# Fitting a nanobody to a DUF4258 protein

The surface this nanobody covers is mostly helical, with acidic and basic side chains alongside a few hydrophobic ones, and it extends onto nearby loops and a strand. It belongs to a DUF4258 domain-containing protein from a Candidatus Aenigmatarchaeota archaeon. All structures and binding effects here are predicted by computation, not measured in a laboratory.

Target sequence: MIIGTMIKKKLDEESFYQKLRNYTRDKIECTPHSFFRFSEEQRKRFNCDFARDILLNRKPILAGLQYNGNYALFYDFEDNKLLRIMIIFISGRIRVLTFYTIEKHQLPKL

Starting nanobody: EVQLVESGGGVVQPGGSLRLSCVASRIGVRLYYMAWYRQTPGNQRDWLATISSVGNTNYADSVKGRFTVSRDNAKNTVYLQMNSLRPEDTALYYCRDPVRGYWGQGTLVTVSS

Residues are numbered sequentially along each chain, not by an antibody scheme. Mutations always refer to the binder, and each mutant is built from, and compared with, the best design so far.

## The three binding loops

The first mutant combines S52H and V99K. Ser52, in CDR2, rests on target Asp49. Val99, in CDR3, lies against target Phe50, Ile54 and Arg58, and its backbone hydrogen-bonds to that arginine. Against the starting design, the mutant is predicted to bind far more weakly. No reliable pose emerges, but lysine's charge may suit the hydrophobic patch poorly, and histidine may crowd the aspartate.

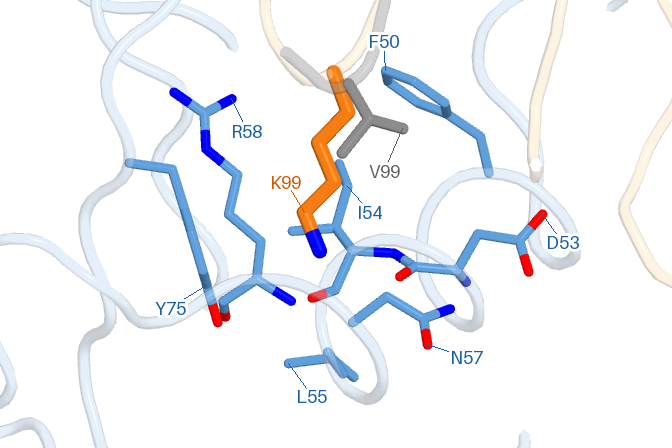
V99K laid onto the earlier pose near target Phe50, Ile54 and Arg58, with the old side chain gray, the new one orange and target residues blue. In every panel, a dashed line is a polar contact in that particular model; a bond that most other predictions lack is treated as absent in the text.

Y32N and S53F alter Tyr32, which touches target Asn57, and Ser53, which hydrogen-bonds to target Arg25 and Asp53. The pair is likely a large setback, and the mutant cannot be placed with confidence. Phenylalanine cannot reproduce serine's side-chain hydrogen bonds, although either mutation could be responsible.

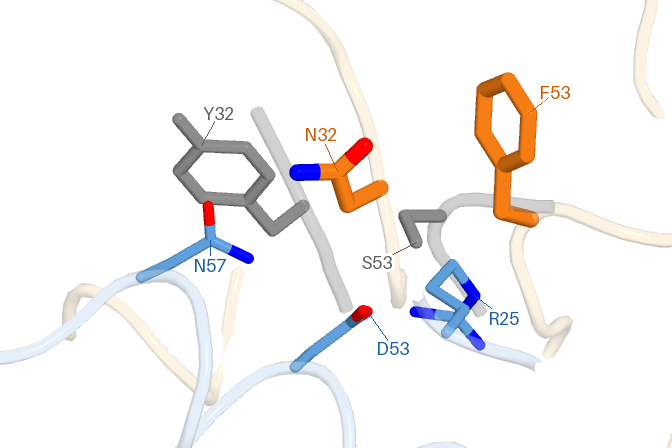
S53F and Y32N beside target Arg25, Asp53 and Asn57.

Next come Y33G and N56D. Tyr33 hydrogen-bonds to the backbone of target Arg45 and lies across Asp49, Phe50 and Asp53, while binder Asn56 hydrogen-bonds to that same Asp49. This is probably a much worse binder. Its contacts are uncertain, but glycine would leave a gap where the ring spans several target residues.

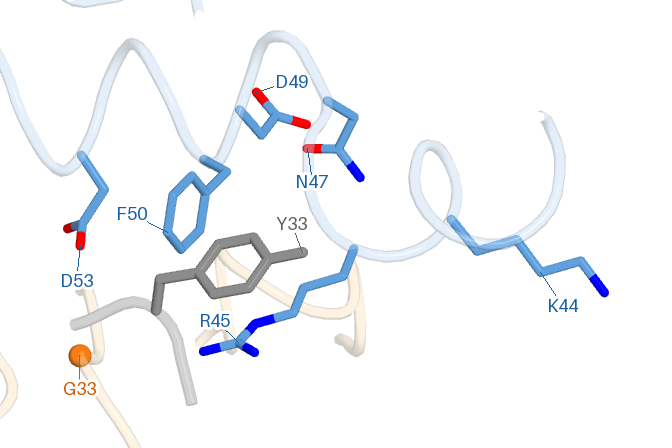
Y33G with target Arg45, Asp49, Phe50 and Asp53.

Y32K and P98Y replace the tyrosine against target Asn57 and the proline against target Phe50. Introducing them sharply lowers the predicted affinity. Without a dependable pose, the effect of a new charge in CDR1 cannot be separated from that of a larger ring in CDR3.

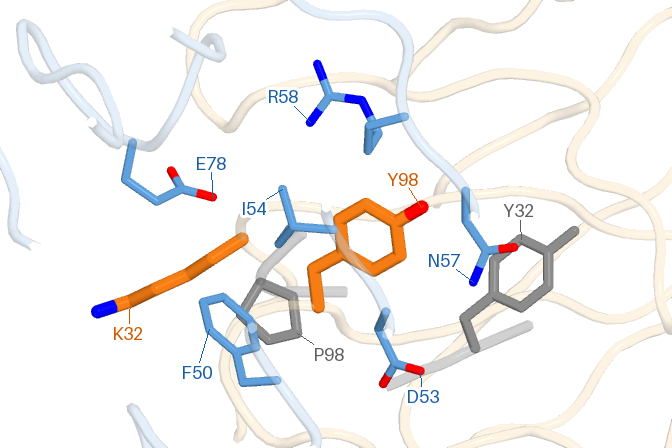
P98Y and Y32K near target Phe50, Asn57 and Glu78.

## CDR2 and its neighbours

N56D and N58A change the asparagines that meet target Asp49 and Lys44, respectively. For this pair, computed binding is about steady, and the starting design stays. The pose shifts: Asp56 has no lasting contact, while Ala58 touches target Lys44 and Arg45. The binder's Tyr37 reaches target Glu78 and its own Arg45 forms a salt bridge with target Asp79, perhaps offsetting contacts lost by binder Tyr32, Tyr33 and Trp47. Tolerance of N56D here points to Y33G as the likelier cause of the earlier loss.

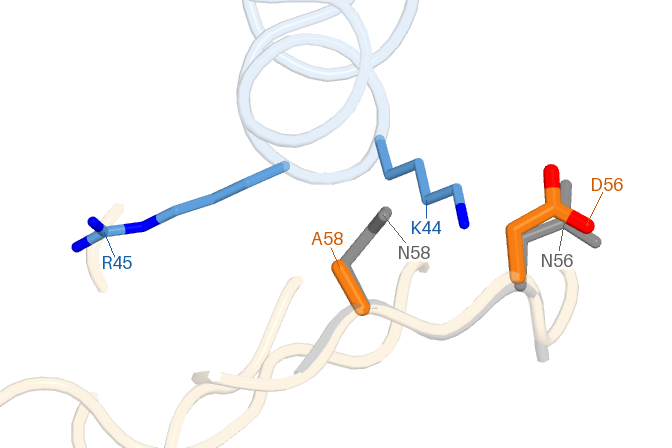
N58A and N56D near target Lys44 and Arg45, with the old binder laid onto the new pose.

Y32N and S53H revisit the tyrosine on target Asn57 and the serine bonded to target Arg25 and Asp53. The mutant is expected to bind far more weakly than the best design so far, and its placement is unresolved. Histidine can form hydrogen bonds but, like phenylalanine, may be too large here. Both mutants also carry Y32N, however, which could explain both results.

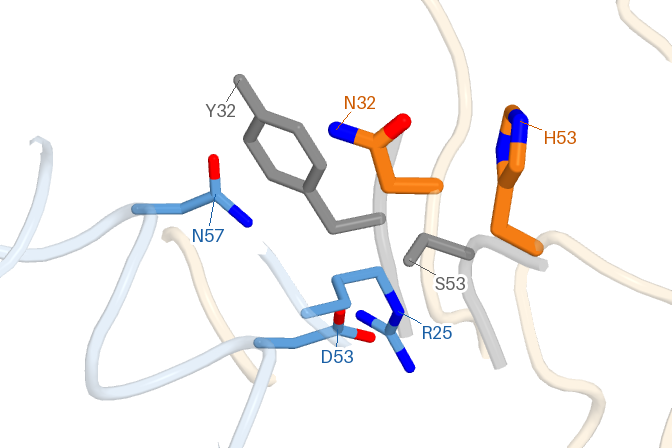
S53H and Y32N with target Arg25, Asp53 and Asn57.

S52G and P98I replace the serine on target Asp49 and the proline on target Phe50. Together they are likely a major setback. No trustworthy complex is available, but both mutations give the backbone more freedom, which may loosen the loops.

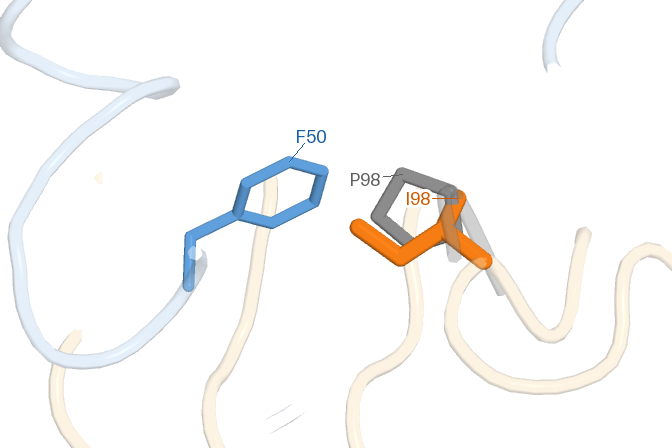
P98I beside target Phe50.

N56R and Y59W change the asparagine bonded to target Asp49 and a tyrosine that only grazes target Lys44. The change is probably neutral, and neither mutation is kept. Arg56 forms a salt bridge with target Asp49 but approaches target Arg25 and Arg52, so attraction and repulsion may cancel. Trp59 remains marginal to the interface.

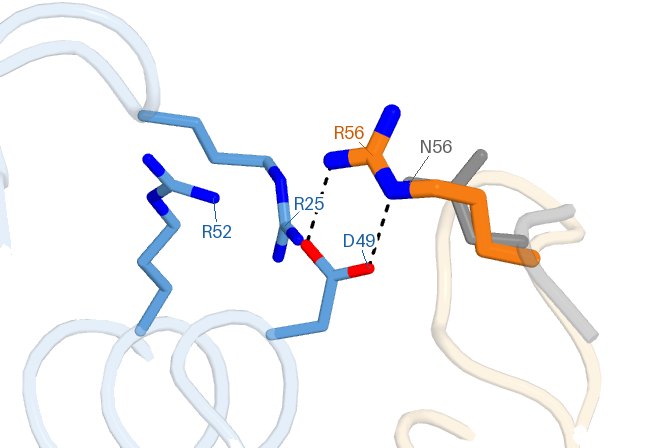
N56R among target Arg25, Asp49 and Arg52.

## CDR1 and CDR3 near target Phe50 and Asn57

Y32E and Y33F alter adjacent tyrosines, the first touching target Asn57 and the second bonded to the backbone of target Arg45. Introducing them lowers the modelled affinity and leaves the pose uncertain. Phenylalanine keeps the ring but lacks the bonding hydroxyl, and glutamate may be repelled by target Asp53.

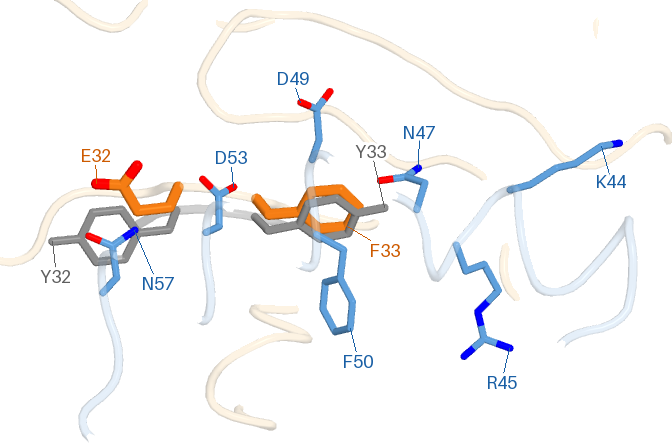
Y33F and Y32E with target Arg45, Phe50, Asp53 and Asn57.

Y32L and Y59F replace the tyrosine against target Asn57 and the one brushing target Lys44. For this pair, predicted binding is higher, and both mutations are carried forward. Leu32 and Phe59 keep the same partners, but their neighbours adjust. Binder Tyr33 gains hydrogen bonds to target Asn47 and Asp53, and binder Thr50 gains one to the backbone of target Lys44. Meanwhile, binder Ser53 loses its bonds to target Asp53, and binder Val54 leaves target Arg25. The smaller leucine may let CDR1 settle differently, though neither mutation is tested alone.

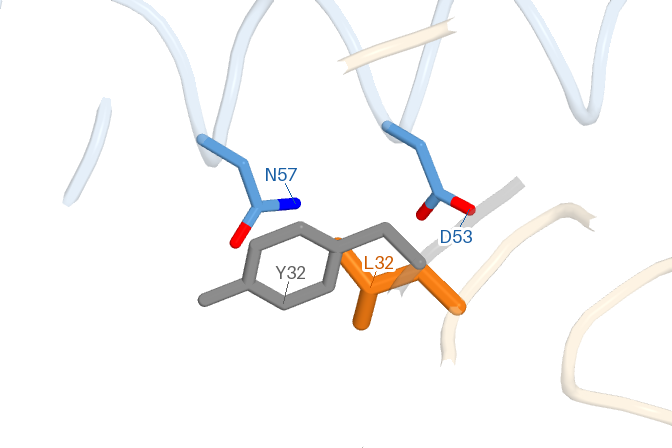
Y32L beside target Asp53 and Asn57.

L32R and V99L change the new leucine on target Asn57 and the valine against target Phe50, Asp53, Ile54 and Arg58. Relative to the best design so far, the mutant is predicted to bind far more weakly, with no reliable pose. Every mutant with a charge at position 32 has lost ground, suggesting that charge is unwelcome there, but leucine's shape at 99 could also matter.

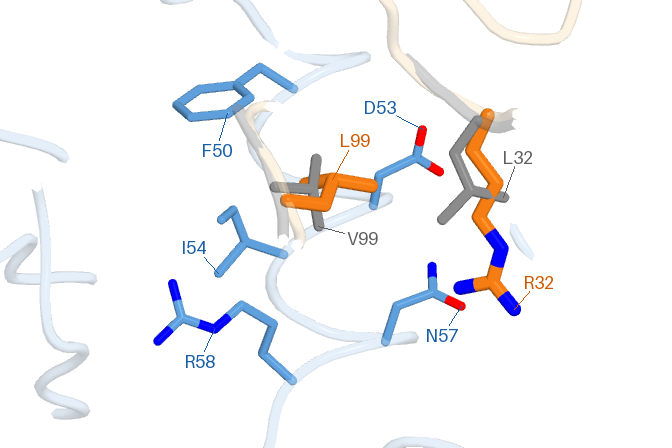
V99L and L32R laid onto the earlier pose near target Phe50, Ile54 and Asn57.

P98Y and V99I alter consecutive CDR3 residues that both touch target Phe50, with the valine also reaching target Asp53, Ile54 and Arg58. The pair is likely an improvement, and both are kept. Tyr98 hydrogen-bonds to target Arg45 and nestles against it and target Phe50 and Phe77. Ile99 retains valine's contacts and adds target Asn57. Binder Ser53 and Val54 recover their lost contacts, while Tyr33 gives up its backbone bond to target Asp53. Fuller coverage of the hydrophobic patch plausibly explains the gain. The earlier loss with P98Y may therefore reflect its partner Y32K or the different background.

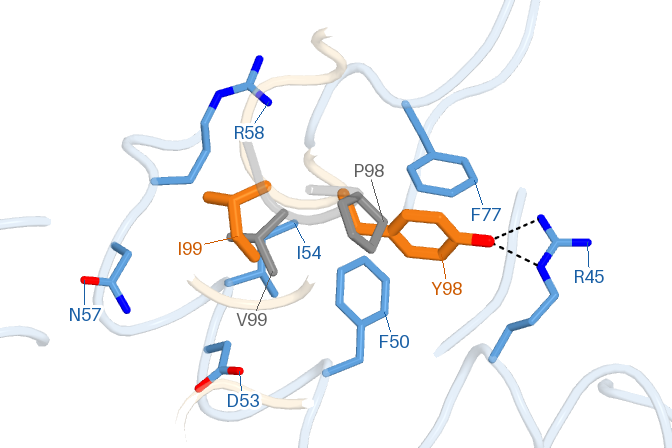
V99I and P98Y with target Arg45, Phe50, Ile54 and Phe77.

## The CDR2 face and the flanking loops

L32M and S52I replace the leucine on target Asn57 and Ser52, which now hydrogen-bonds to target Asp49. The result is probably a far worse binder. Its pose is unclear, but isoleucine would put a branched, nonpolar group against a carboxylate that previously had a hydroxyl partner.

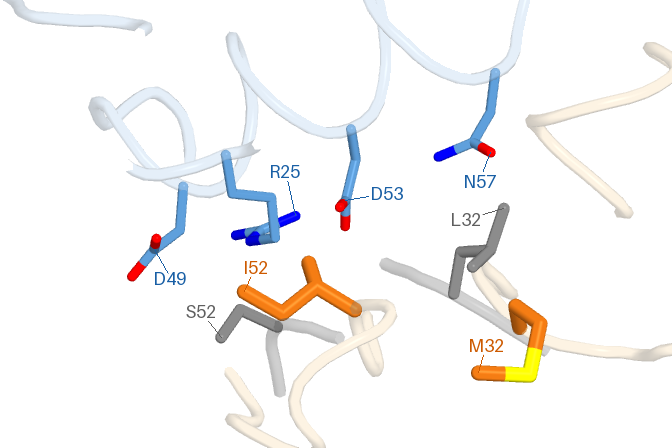
S52I and L32M near target Asp49, Asp53 and Asn57.

L32Y and S52R change those same contacts with target Asn57 and Asp49. Introducing them greatly lowers the expected affinity, and no convincing complex emerges. Because the starting design accommodates Tyr32, suspicion falls mainly on the new arginine, which may be too large despite a charge that complements the aspartate.

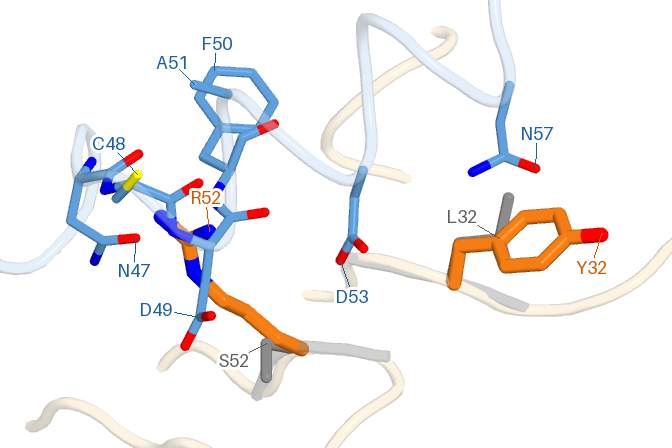
S52R and L32Y laid onto the earlier pose near target Asp49, Phe50 and Asn57.

V29A and R100M replace a valine with no consistent target contact and an arginine that just reaches target Arg58. For this pair, computed binding is higher, and both mutations are retained. Met100 lies against target Arg58, Ala29 still has no steady partner, and binder Ser52 loses its hydrogen bond to target Asp49. Methionine may relieve repulsion between the arginines while adding packing, although an indirect contribution from V29A remains possible.

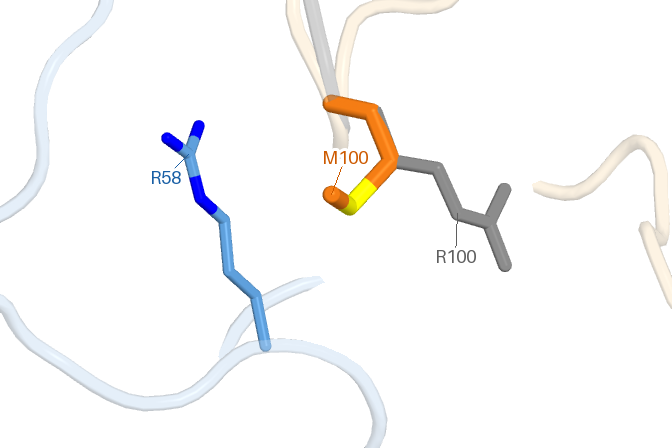
R100M beside target Arg58.

Y33D and T50I alter the tyrosine spanning target Asp49, Phe50 and Asp53, and a threonine that bonds to the backbone of target Lys44 and touches target Arg45. The mutant is predicted to bind far more weakly than the best design so far. Its contacts cannot be assigned, but aspartate would trade the ring for a negative charge near two others, and isoleucine lacks threonine's hydroxyl.

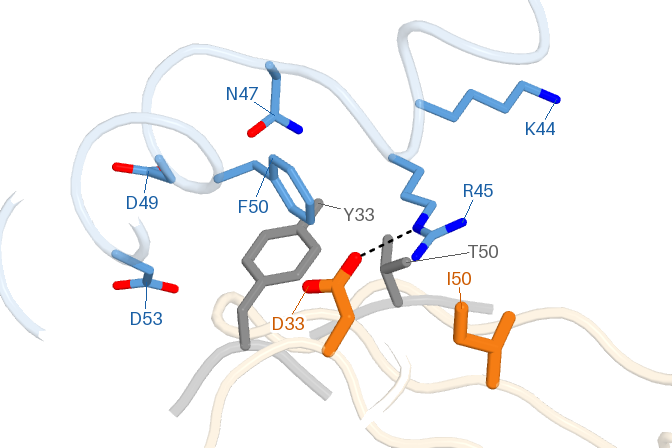
Y33D and T50I with target Lys44, Arg45, Asp49 and Asp53.

S52L and N58S replace the serine against target Asp49 and the asparagine now bonded to the backbone of target Lys44. They are likely a severe setback, with no dependable pose. Leucine may crowd the aspartate, and the shorter serine at 58 may not reach the target backbone.

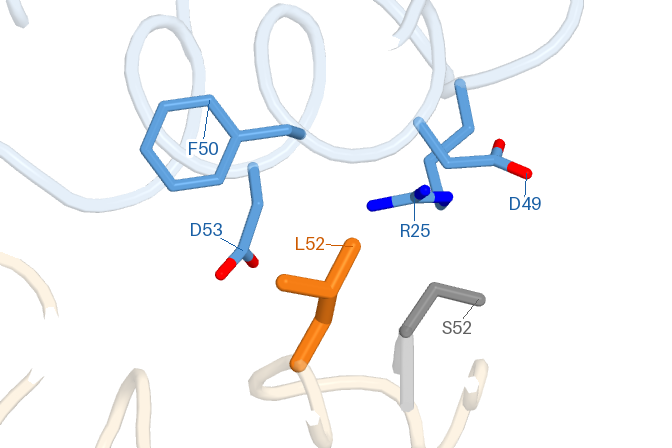
S52L near target Arg25, Asp49, Phe50 and Asp53.

## The whole interface

The best design overall carries V29A, Y32L, Y59F, P98Y, V99I and R100M. It is predicted to bind far better than the start, with a confidently modelled interface.

Final nanobody: EVQLVESGGGVVQPGGSLRLSCVASRIGARLLYMAWYRQTPGNQRDWLATISSVGNTNFADSVKGRFTVSRDNAKNTVYLQMNSLRPEDTALYYCRDYIMGYWGQGTLVTVSS

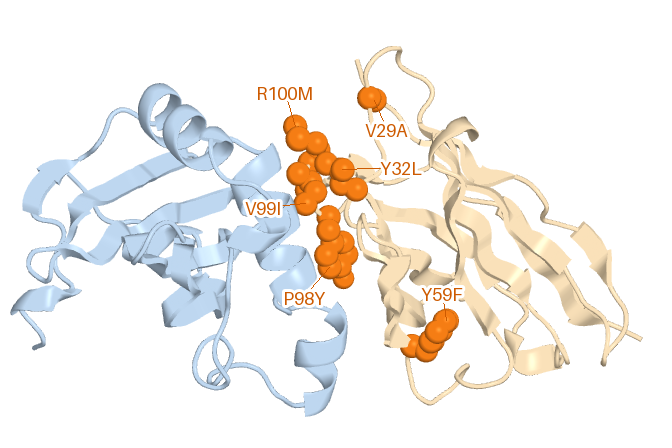
The final complex, with the target pale blue, the binder pale orange and side chains that differ from the start as orange spheres.

The predictions favor a binder that covers the target's hydrophobic patch and hydrogen-bonds to the polar residues around it, though paired mutations make each single-position preference an inference. In CDR3, they favor tyrosine at 98 against target Phe50 and Phe77, isoleucine at 99 against target Phe50 and Ile54, and uncharged methionine at 100 beside target Arg58. In CDR1, they favor leucine at 32 and tyrosine, with both ring and hydroxyl, at 33.

In CDR2, the preference is for small hydroxyl-bearing residues at 50, 52 and 53, with more latitude at 56, 58 and 59. Binder Asp61 and Arg96, never varied, supply salt bridges to target Lys44 and Glu78. The predictions argue against bulk at 52 or 53, glycine at 52, charge or asparagine at 32, lysine at 99, and any of the tested replacements for Tyr33.